The starting design is a helical minibinder of 92 residues, set against H/ACA ribonucleoprotein complex subunit 2 from Nosema bombycis. Every structure and outcome described here is computed, not measured.

Target: MLKIAQPIASEETLKVINEVLKGIEKPITGVKACQKAICNGEKGVLVLTGDTTPMDLITHLPALCEEHGVKYVFIKTKKQLKGEVTCVFIKKDDEGLKVYKSL

Starting design: GEEEIRKLFDELVKEIPEIKKRKPGEAMYYALRGAYRAFLSRLKELGVSEELAEELYDNAFALFLAKLRGDSKEELEEIKKDAEKIIKEASQ

The predicted pose of the binder on its target:
């Protein structure tokens, strides 16, 4: 588990994240797409995985989130996240408000 | 040895915020990846396991993020204390 992987999602938040993801047909996943969404000013929550290897794939993302006022949260392992992706950006208006409020 | 590992860690701690400051957006991503790989490579040459080198990088970056967020001095010192333990372990 990466030391930078903070804050960690509660079990409740993890359940909400995965339920919301079930309802999204084409989620914004992967480092490039998530980075673009954040830099373009999209509002929502970035979900990252704390077991990402090599870690340099995602280390900049918390910094980008802080810079753009985007909330972010870590899941301990990729296997806990629907789709087993490195990261996913959940927009506020893709039912992401539920995730946003659970933080 | 311990002193050289500590010197590399200290250089990295200074480098990460400079990269963020000077490399906006996507350029930051690539520059940070370069710094990560260079750091791991240099520690490998000193005989440090990849696992411990990654832990040291993780601590250096955690320190940067903690400062960026405005975390307490106590939290910063805890990260520094953890890094010191890893440096000593890596030097054995």
């Amino acid at each position: 588990m990466l030391k930078i992987a903070q804050p960690i999602a509660s079990e409740e938040t993890l359940k909400v994240i995965n339920e919301v993801l079930k309802g999204i047909e084409k989620p914004i996943t992967g480092v490039k797409a998530c980075q673009k969404a954040i830099c373009n000013g999209e509002k929502g929550v970035l979900v990252l995985t704390g077991d990402t290897t090599p870690m340099d794939l995602i280390t900049h993302l918390p910094a980008l989130c802080e810079e753009h006022g985007v909330k972010y949260v870590f899941i301990k392992t990729k296997k806990q996240l629907k789709g087993e992706v490195t990261c996913v950006f959940i927009k506020k208006d893709d039912e992401g408000l539920k995730v946003y409020k659970s933080l | 040895g311990e002193e050289e590992i500590r010197k590399l860690f200290d250089e990295l701690v200074k480098e990460i915020p400079e990269i963020k400051k000077r490399k906006p957006g996507e350029a930051m991503y690539y520059a940070l990846r370069g710094a990560y790989r260079a750091f791991l490579s240099r520690l490998k040459e000193l005989g440090v396991s990849e696992e411990l080198a990654e832990e040291l990088y993780d601590n250096a970056f955690a320190l940067f993020l903690a400062k960026l967020r405005g975390d307490s001095k106590e939290e910063l010192e805890e990260i520094k204390k953890d890094a010191e333990k890893i440096i000593k372990e890596a030097s054995q």

The binder sits mainly on its second and third helices. In helix 2, Y29 and L32 rest against target H60, while R33 and R37 form salt bridges with target D56. In helix 3, D58 hydrogen-bonds to the backbone of target K3 and I4, and F61 and L65 cover target I4. From helix 4, D82 pairs with target K3. This design is the first reference, and any mutant that outranks the reference replaces it.

Y30R/L32P/R33V/N59A alters L32 and R33, which meet target H60 and D56, along with Y30, near target K32, and N59, against target K3. The mutant ranks worse. The binder shifts, R30 reaches target H60, and P32 and V33 keep no steady contact. Proline may distort helix 2, though its effect is not isolated.

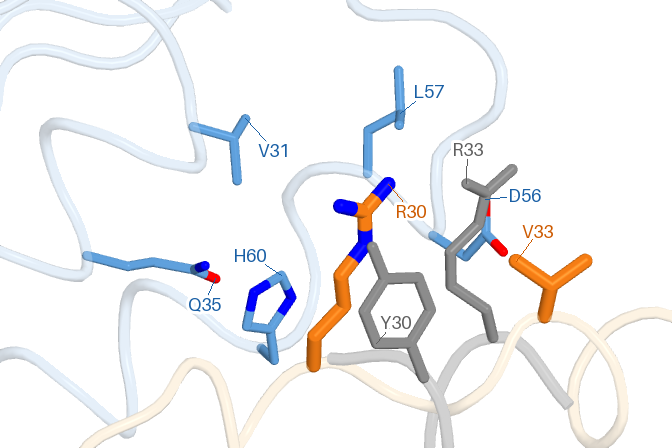
Y30R and R33V by target Q35, D56 and H60, with the old binder laid onto the new pose (old side chains gray, new ones orange, target residues blue). These views use one predicted model apiece and draw its polar contacts as dashes; the description keeps to bonds found in a majority of the models.

E26R/R33K/Y57K/F61V replaces E26, near target Q35; R33, paired with target D56; Y57, on target M55; and F61, on target I4 and T59. It comes out far behind in the prediction. No reliable pose emerges, so contacts cannot explain the result.

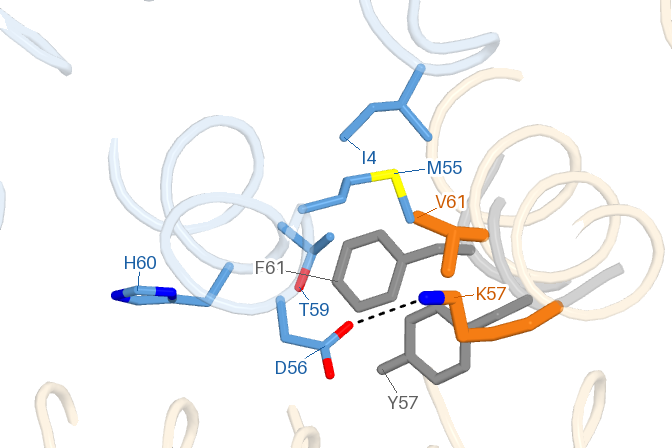
F61V and Y57K, with target I4, M55 and T59.

In Y29R/R37N/E54G/F64Y, the outgoing Y29 lies on target V31, L57 and H60, and R37 pairs with target D56. E54 and F64 only graze target M55 and A63. By the model, this mutant is far less likely to bind. R29 loses target L57, and N37 makes no steady contact. A charge beside nonpolar side chains may be costly, perhaps compounded by the missing salt bridge.

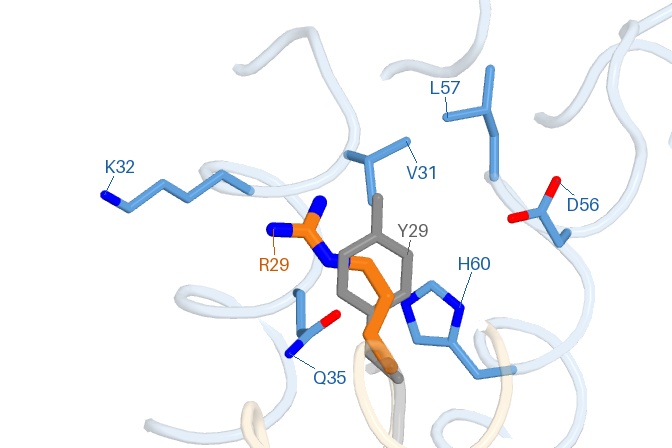
Y29R among target V31, L57 and H60.

K20Y/L32F puts aromatic rings in place of K20, which brushes target E67 from helix 1, and L32, on target H60. The mutant ranks better and becomes the reference. Y20 lies against target A63 and E67, and F32 stays on target H60, while F64 and L68 ease off target A63. The rings probably cover this target helix more fully, though either could supply the gain.

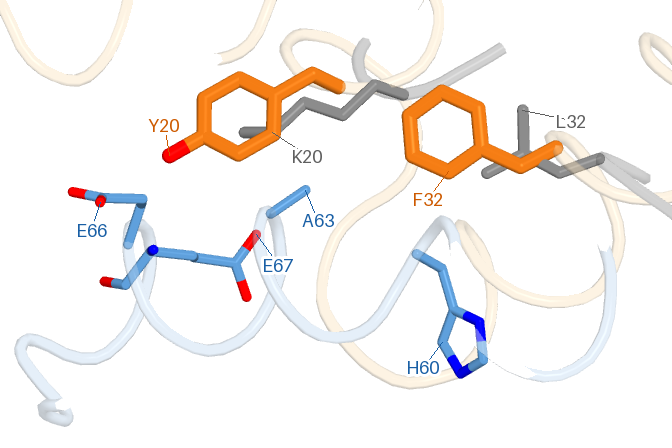
K20Y and L32F, with target H60, A63 and E67.

F64L/D82E changes F64, now only skimming target A63, and D82, the salt-bridge partner of target K3. Binding is predicted to be weaker. L64 remains peripheral, and E82 touches target K3 without the salt bridge. The longer acid may place its charge less well, a reminder that keeping a charge does not guarantee keeping its geometry.

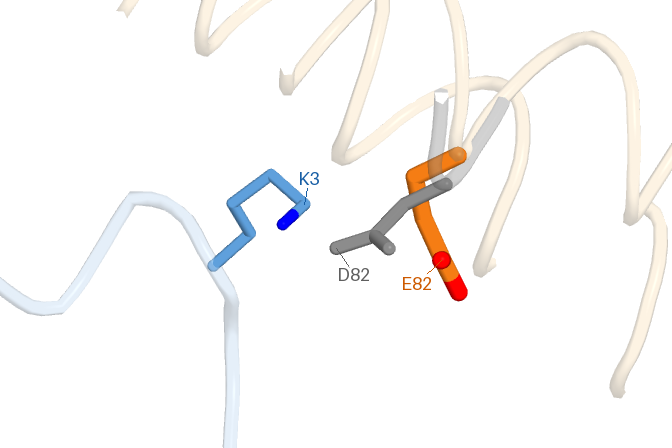
D82E beside target K3.

P24G/E26K/F32L/Y57F alters P24 and E26, which lightly touch target E67 and Q35, and F32 and Y57, which rest on target H60 and M55. It ranks far worse. The new residues keep the same partners, so the contacts offer no explanation. Losing the ring at 32 and loosening the loop with glycine are both possible causes.

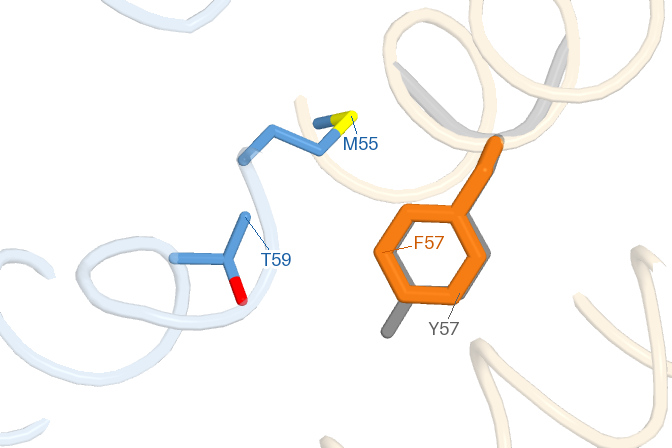
Y57F next to target M55 and T59.

E26D/R37H/F61S/L68A replaces E26, near target Q35; R37, paired with target D56; F61, on target I4 and T59; and L68, on target E66. The prediction puts it far behind. D26 and H37 hydrogen-bond to target Q35 and D56, but S61 and A68 scarcely reach the target. The new polar bonds apparently do not repay the lost nonpolar cover.

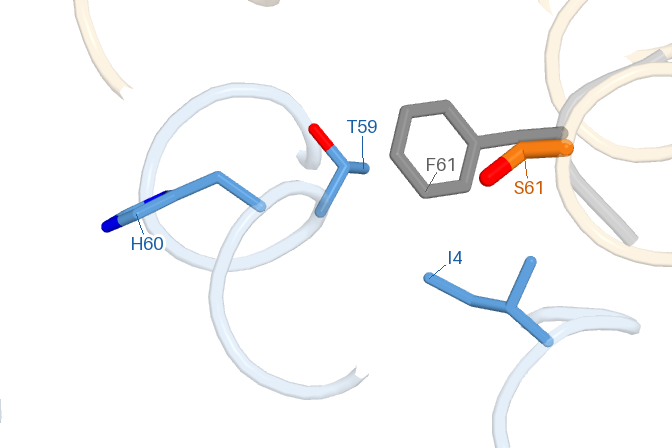
F61S, with target I4, T59 and H60.

E26Y/Y29I/R33H/Y36F reworks helix 2. In the reference, E26 grazes target Q35, Y29 lies on target Q35 and H60, R33 pairs with target D56, and Y36 covers target M55 and D56. The mutant comes out ahead in the prediction, and all four mutations are carried forward. Y26 reaches target C39, I29 adds target L64, and F36 keeps the old partners. H33 hydrogen-bonds to target H60 and the backbone of target D56. The salt bridges from positions 33 and 37 disappear, which suggests that closer fit can outweigh charge pairing here.

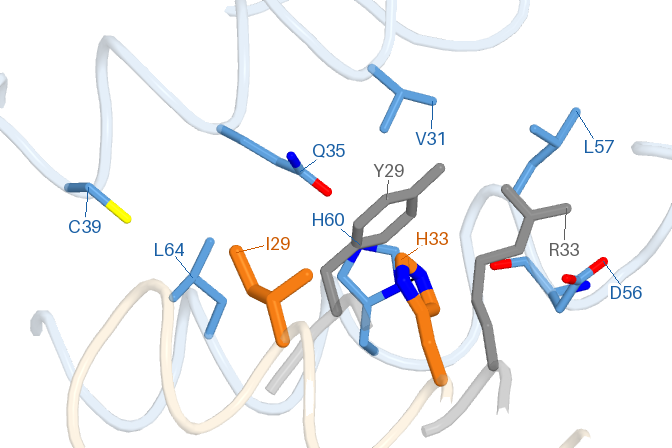
Y29I and R33H among target Q35, D56, H60 and L64.

I29A/E54S shortens I29, set against target Q35, H60 and L64, and E54, now on target M55. This mutant is predicted to bind much more weakly. Both new side chains make only glancing contact, and Y20 and G25 rearrange their hydrogen bonds. Alanine is probably too small for the space isoleucine fills, although S54 may share the cost.

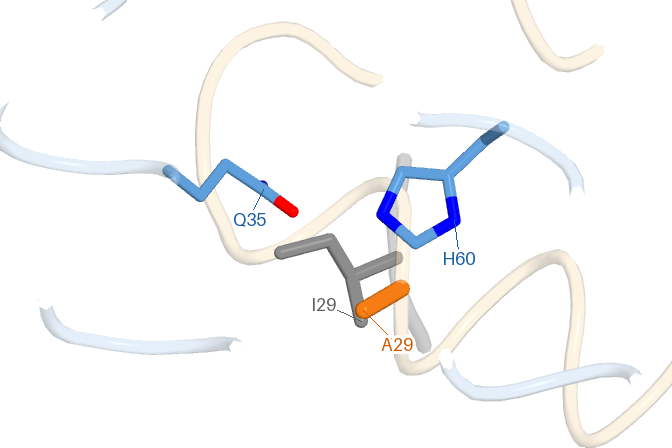
I29A by target Q35 and H60, with the old binder laid onto the new pose.

M28L/F32L exchanges M28, on target A63, L64 and E67, and F32, on target H60 and A63. It ranks far worse. L28 hardly meets the target, L32 keeps only target H60, and Y20 moves off target E66 and E67. Leucine seems to lack the reach of methionine or the breadth of phenylalanine, in line with the earlier mutants at 32.

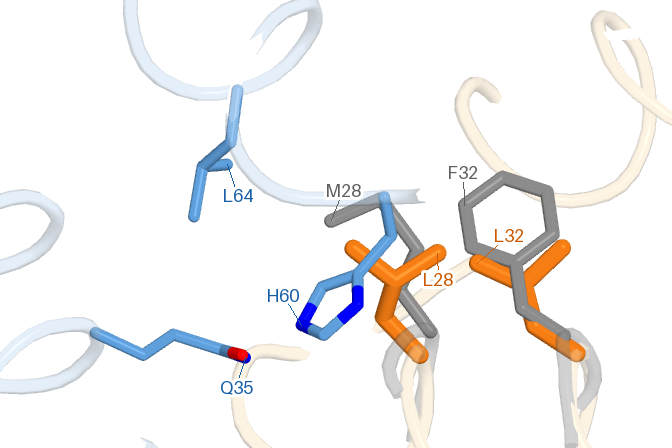
M28L and F32L by target H60 and L64, with the old binder laid onto the new pose.

K23F/F36Y/A62E/D82N changes K23, near target E67; F36, on target M55 and D56; A62, against target K3 and I4; and D82, paired with target K3. The model finds binding far less likely. The binder shifts, and none of the new residues holds a steady contact. Earlier references accommodate Y36, so crowding at 62 or the lost charge at 82 seems the likelier cause.

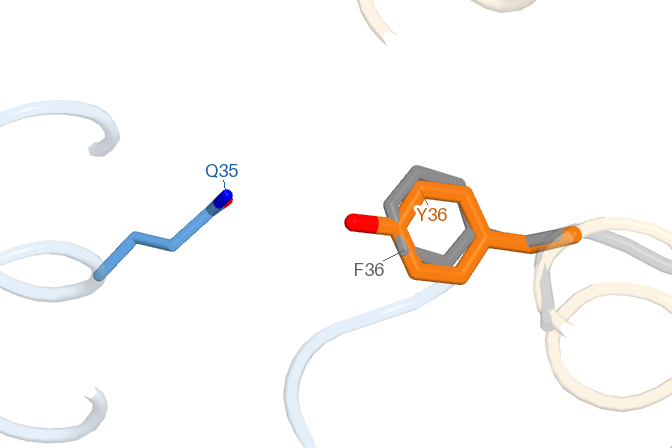
F36Y and target Q35, with the old binder laid onto the new pose.

M28F/F36W/D58Y/F64Q enlarges M28, on target A63, L64 and E67; F36, on target M55 and D56; and D58, bonded to the backbone of target K3 and I4. It also replaces F64, near target A63. The mutant falls far behind in the prediction and has no dependable pose. The larger rings may not fit, and tyrosine is unlikely to reproduce the aspartate's hydrogen bonds.

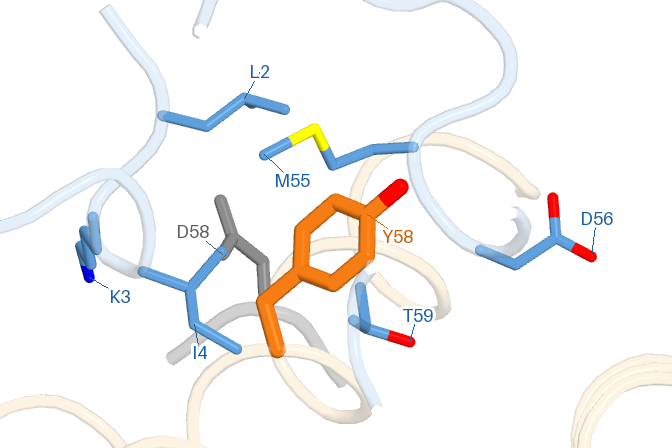
D58Y, with target L2, K3, I4 and M55.

D58I/L65K/R69Q/I79F replaces the same backbone-binding aspartate, together with L65, on target I4, P62 and A63; R69, hydrogen-bonded to target Y72; and I79, near target K3. Much weaker binding is predicted. I58 retains only target M55, and K65 leaves target I4 and A63 while bonding to the backbone of target Q6. Q69 still bonds to target Y72, and F79 meets target K3. A loosened hold on the target's N-terminal loop is the likely cost, since an isoleucine side chain cannot accept hydrogen bonds.

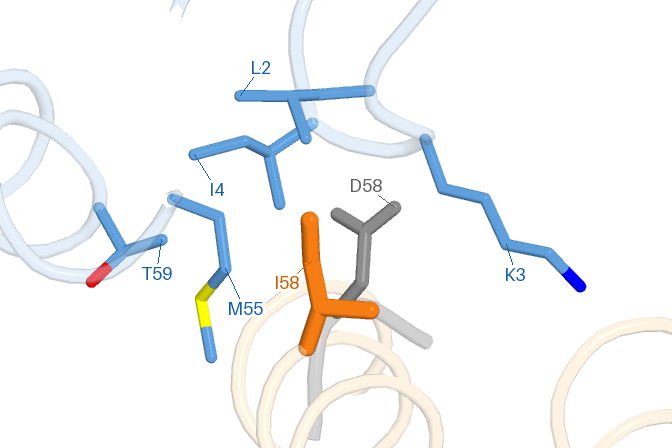
D58I beside target L2, K3, I4 and M55.

K23L/Y26E/E54L/L65Q alters K23, near target E67; Y26, on target C39; E54, on target M55; and L65, on target I4, P62 and A63. It ranks far worse, and the model cannot place it with confidence. Polar residues at 26 and 65 may be poorly suited to these largely nonpolar partners.

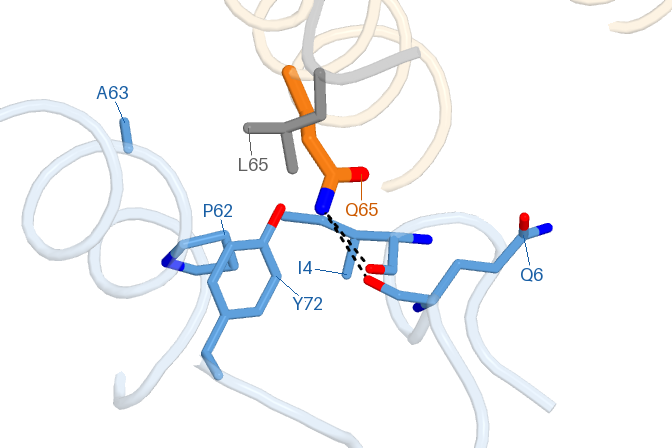
L65Q among target I4, P62 and A63.

M28F/I29T/R69A/D82L changes M28 and I29, which share target L64, and R69 and D82, the polar partners of target Y72 and K3. By the model, it is far less likely to bind. With no settled pose, disturbed packing on helix 2 and the loss of polar anchors remain conjectures.

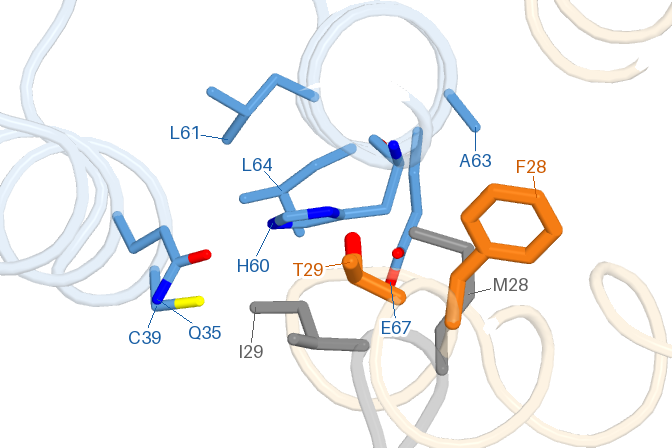
I29T and M28F by target Q35, H60 and L64, with the mutant laid onto the reference's pose.

F61V/E75Y replaces F61, on target I4, T59 and A63, and E75, which has no steady partner. The mutant comes out ahead in the prediction and becomes the reference. V61 keeps target I4, and Y75 only brushes target K3 and Q6. Elsewhere, Y57 settles onto target T59 and I79 onto target K3. A smaller but still nonpolar residue at 61 may let its neighbors approach, though Y75 could also contribute. F61V also appears in an earlier mutant that ranks far worse, so the accompanying residues evidently matter.

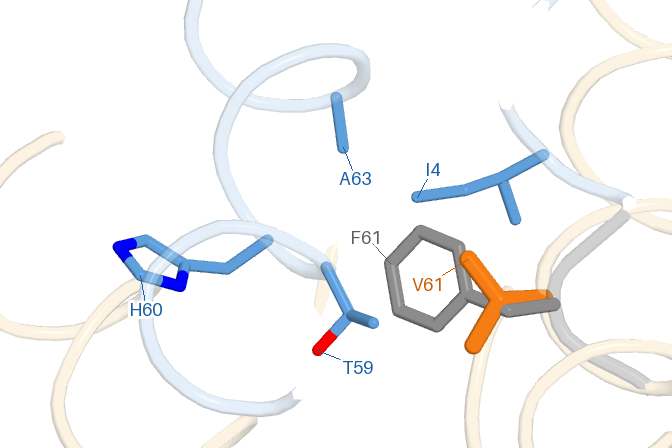
F61V, with target I4, T59 and A63.

This last reference is the best design overall. It carries K20Y/E26Y/Y29I/L32F/R33H/Y36F/F61V/E75Y, ranks far better than the start, and has a confidently predicted interface.

Final design: GEEEIRKLFDELVKEIPEIYKRKPGYAMIYAFHGAFRAFLSRLKELGVSEELAEELYDNAVALFLAKLRGDSKEYLEEIKKDAEKIIKEASQ

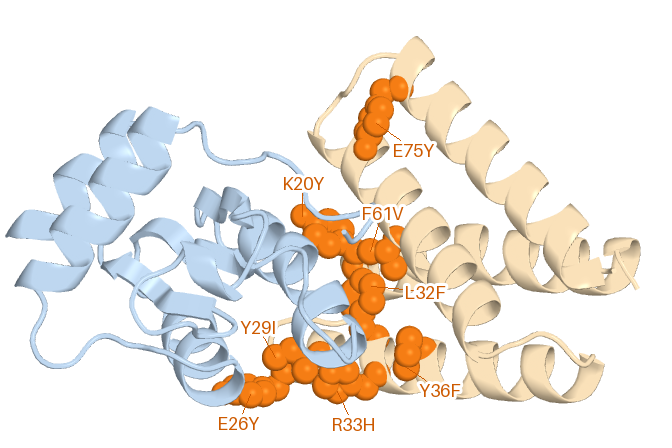
The final complex, with the target pale blue, the binder pale orange and side chains that differ from the start as orange spheres.

The predictions favor broad, mostly nonpolar cover of the target helix from H60 to E67, supplied on the binder by aromatic rings at 20 and 32, methionine at 28 and isoleucine at 29. Alongside these, they favor Y26 on target C39, F36 on target M55, and H33 bonded to the backbone of target D56. At the target's N-terminal loop, they favor aspartate at binder position 58 for backbone hydrogen bonds, aspartate at 82 for the salt bridge with target K3, and nonpolar V61, A62 and L65 around target I4.

Because the mutations come in groups, each preference is an inference. On that footing, the predictions disfavor proline within helix 2, leucine at 32, a small or polar residue at 29, and replacement of M28, D58 or D82. They also disfavor polar or charged side chains at 61, 62 and 65.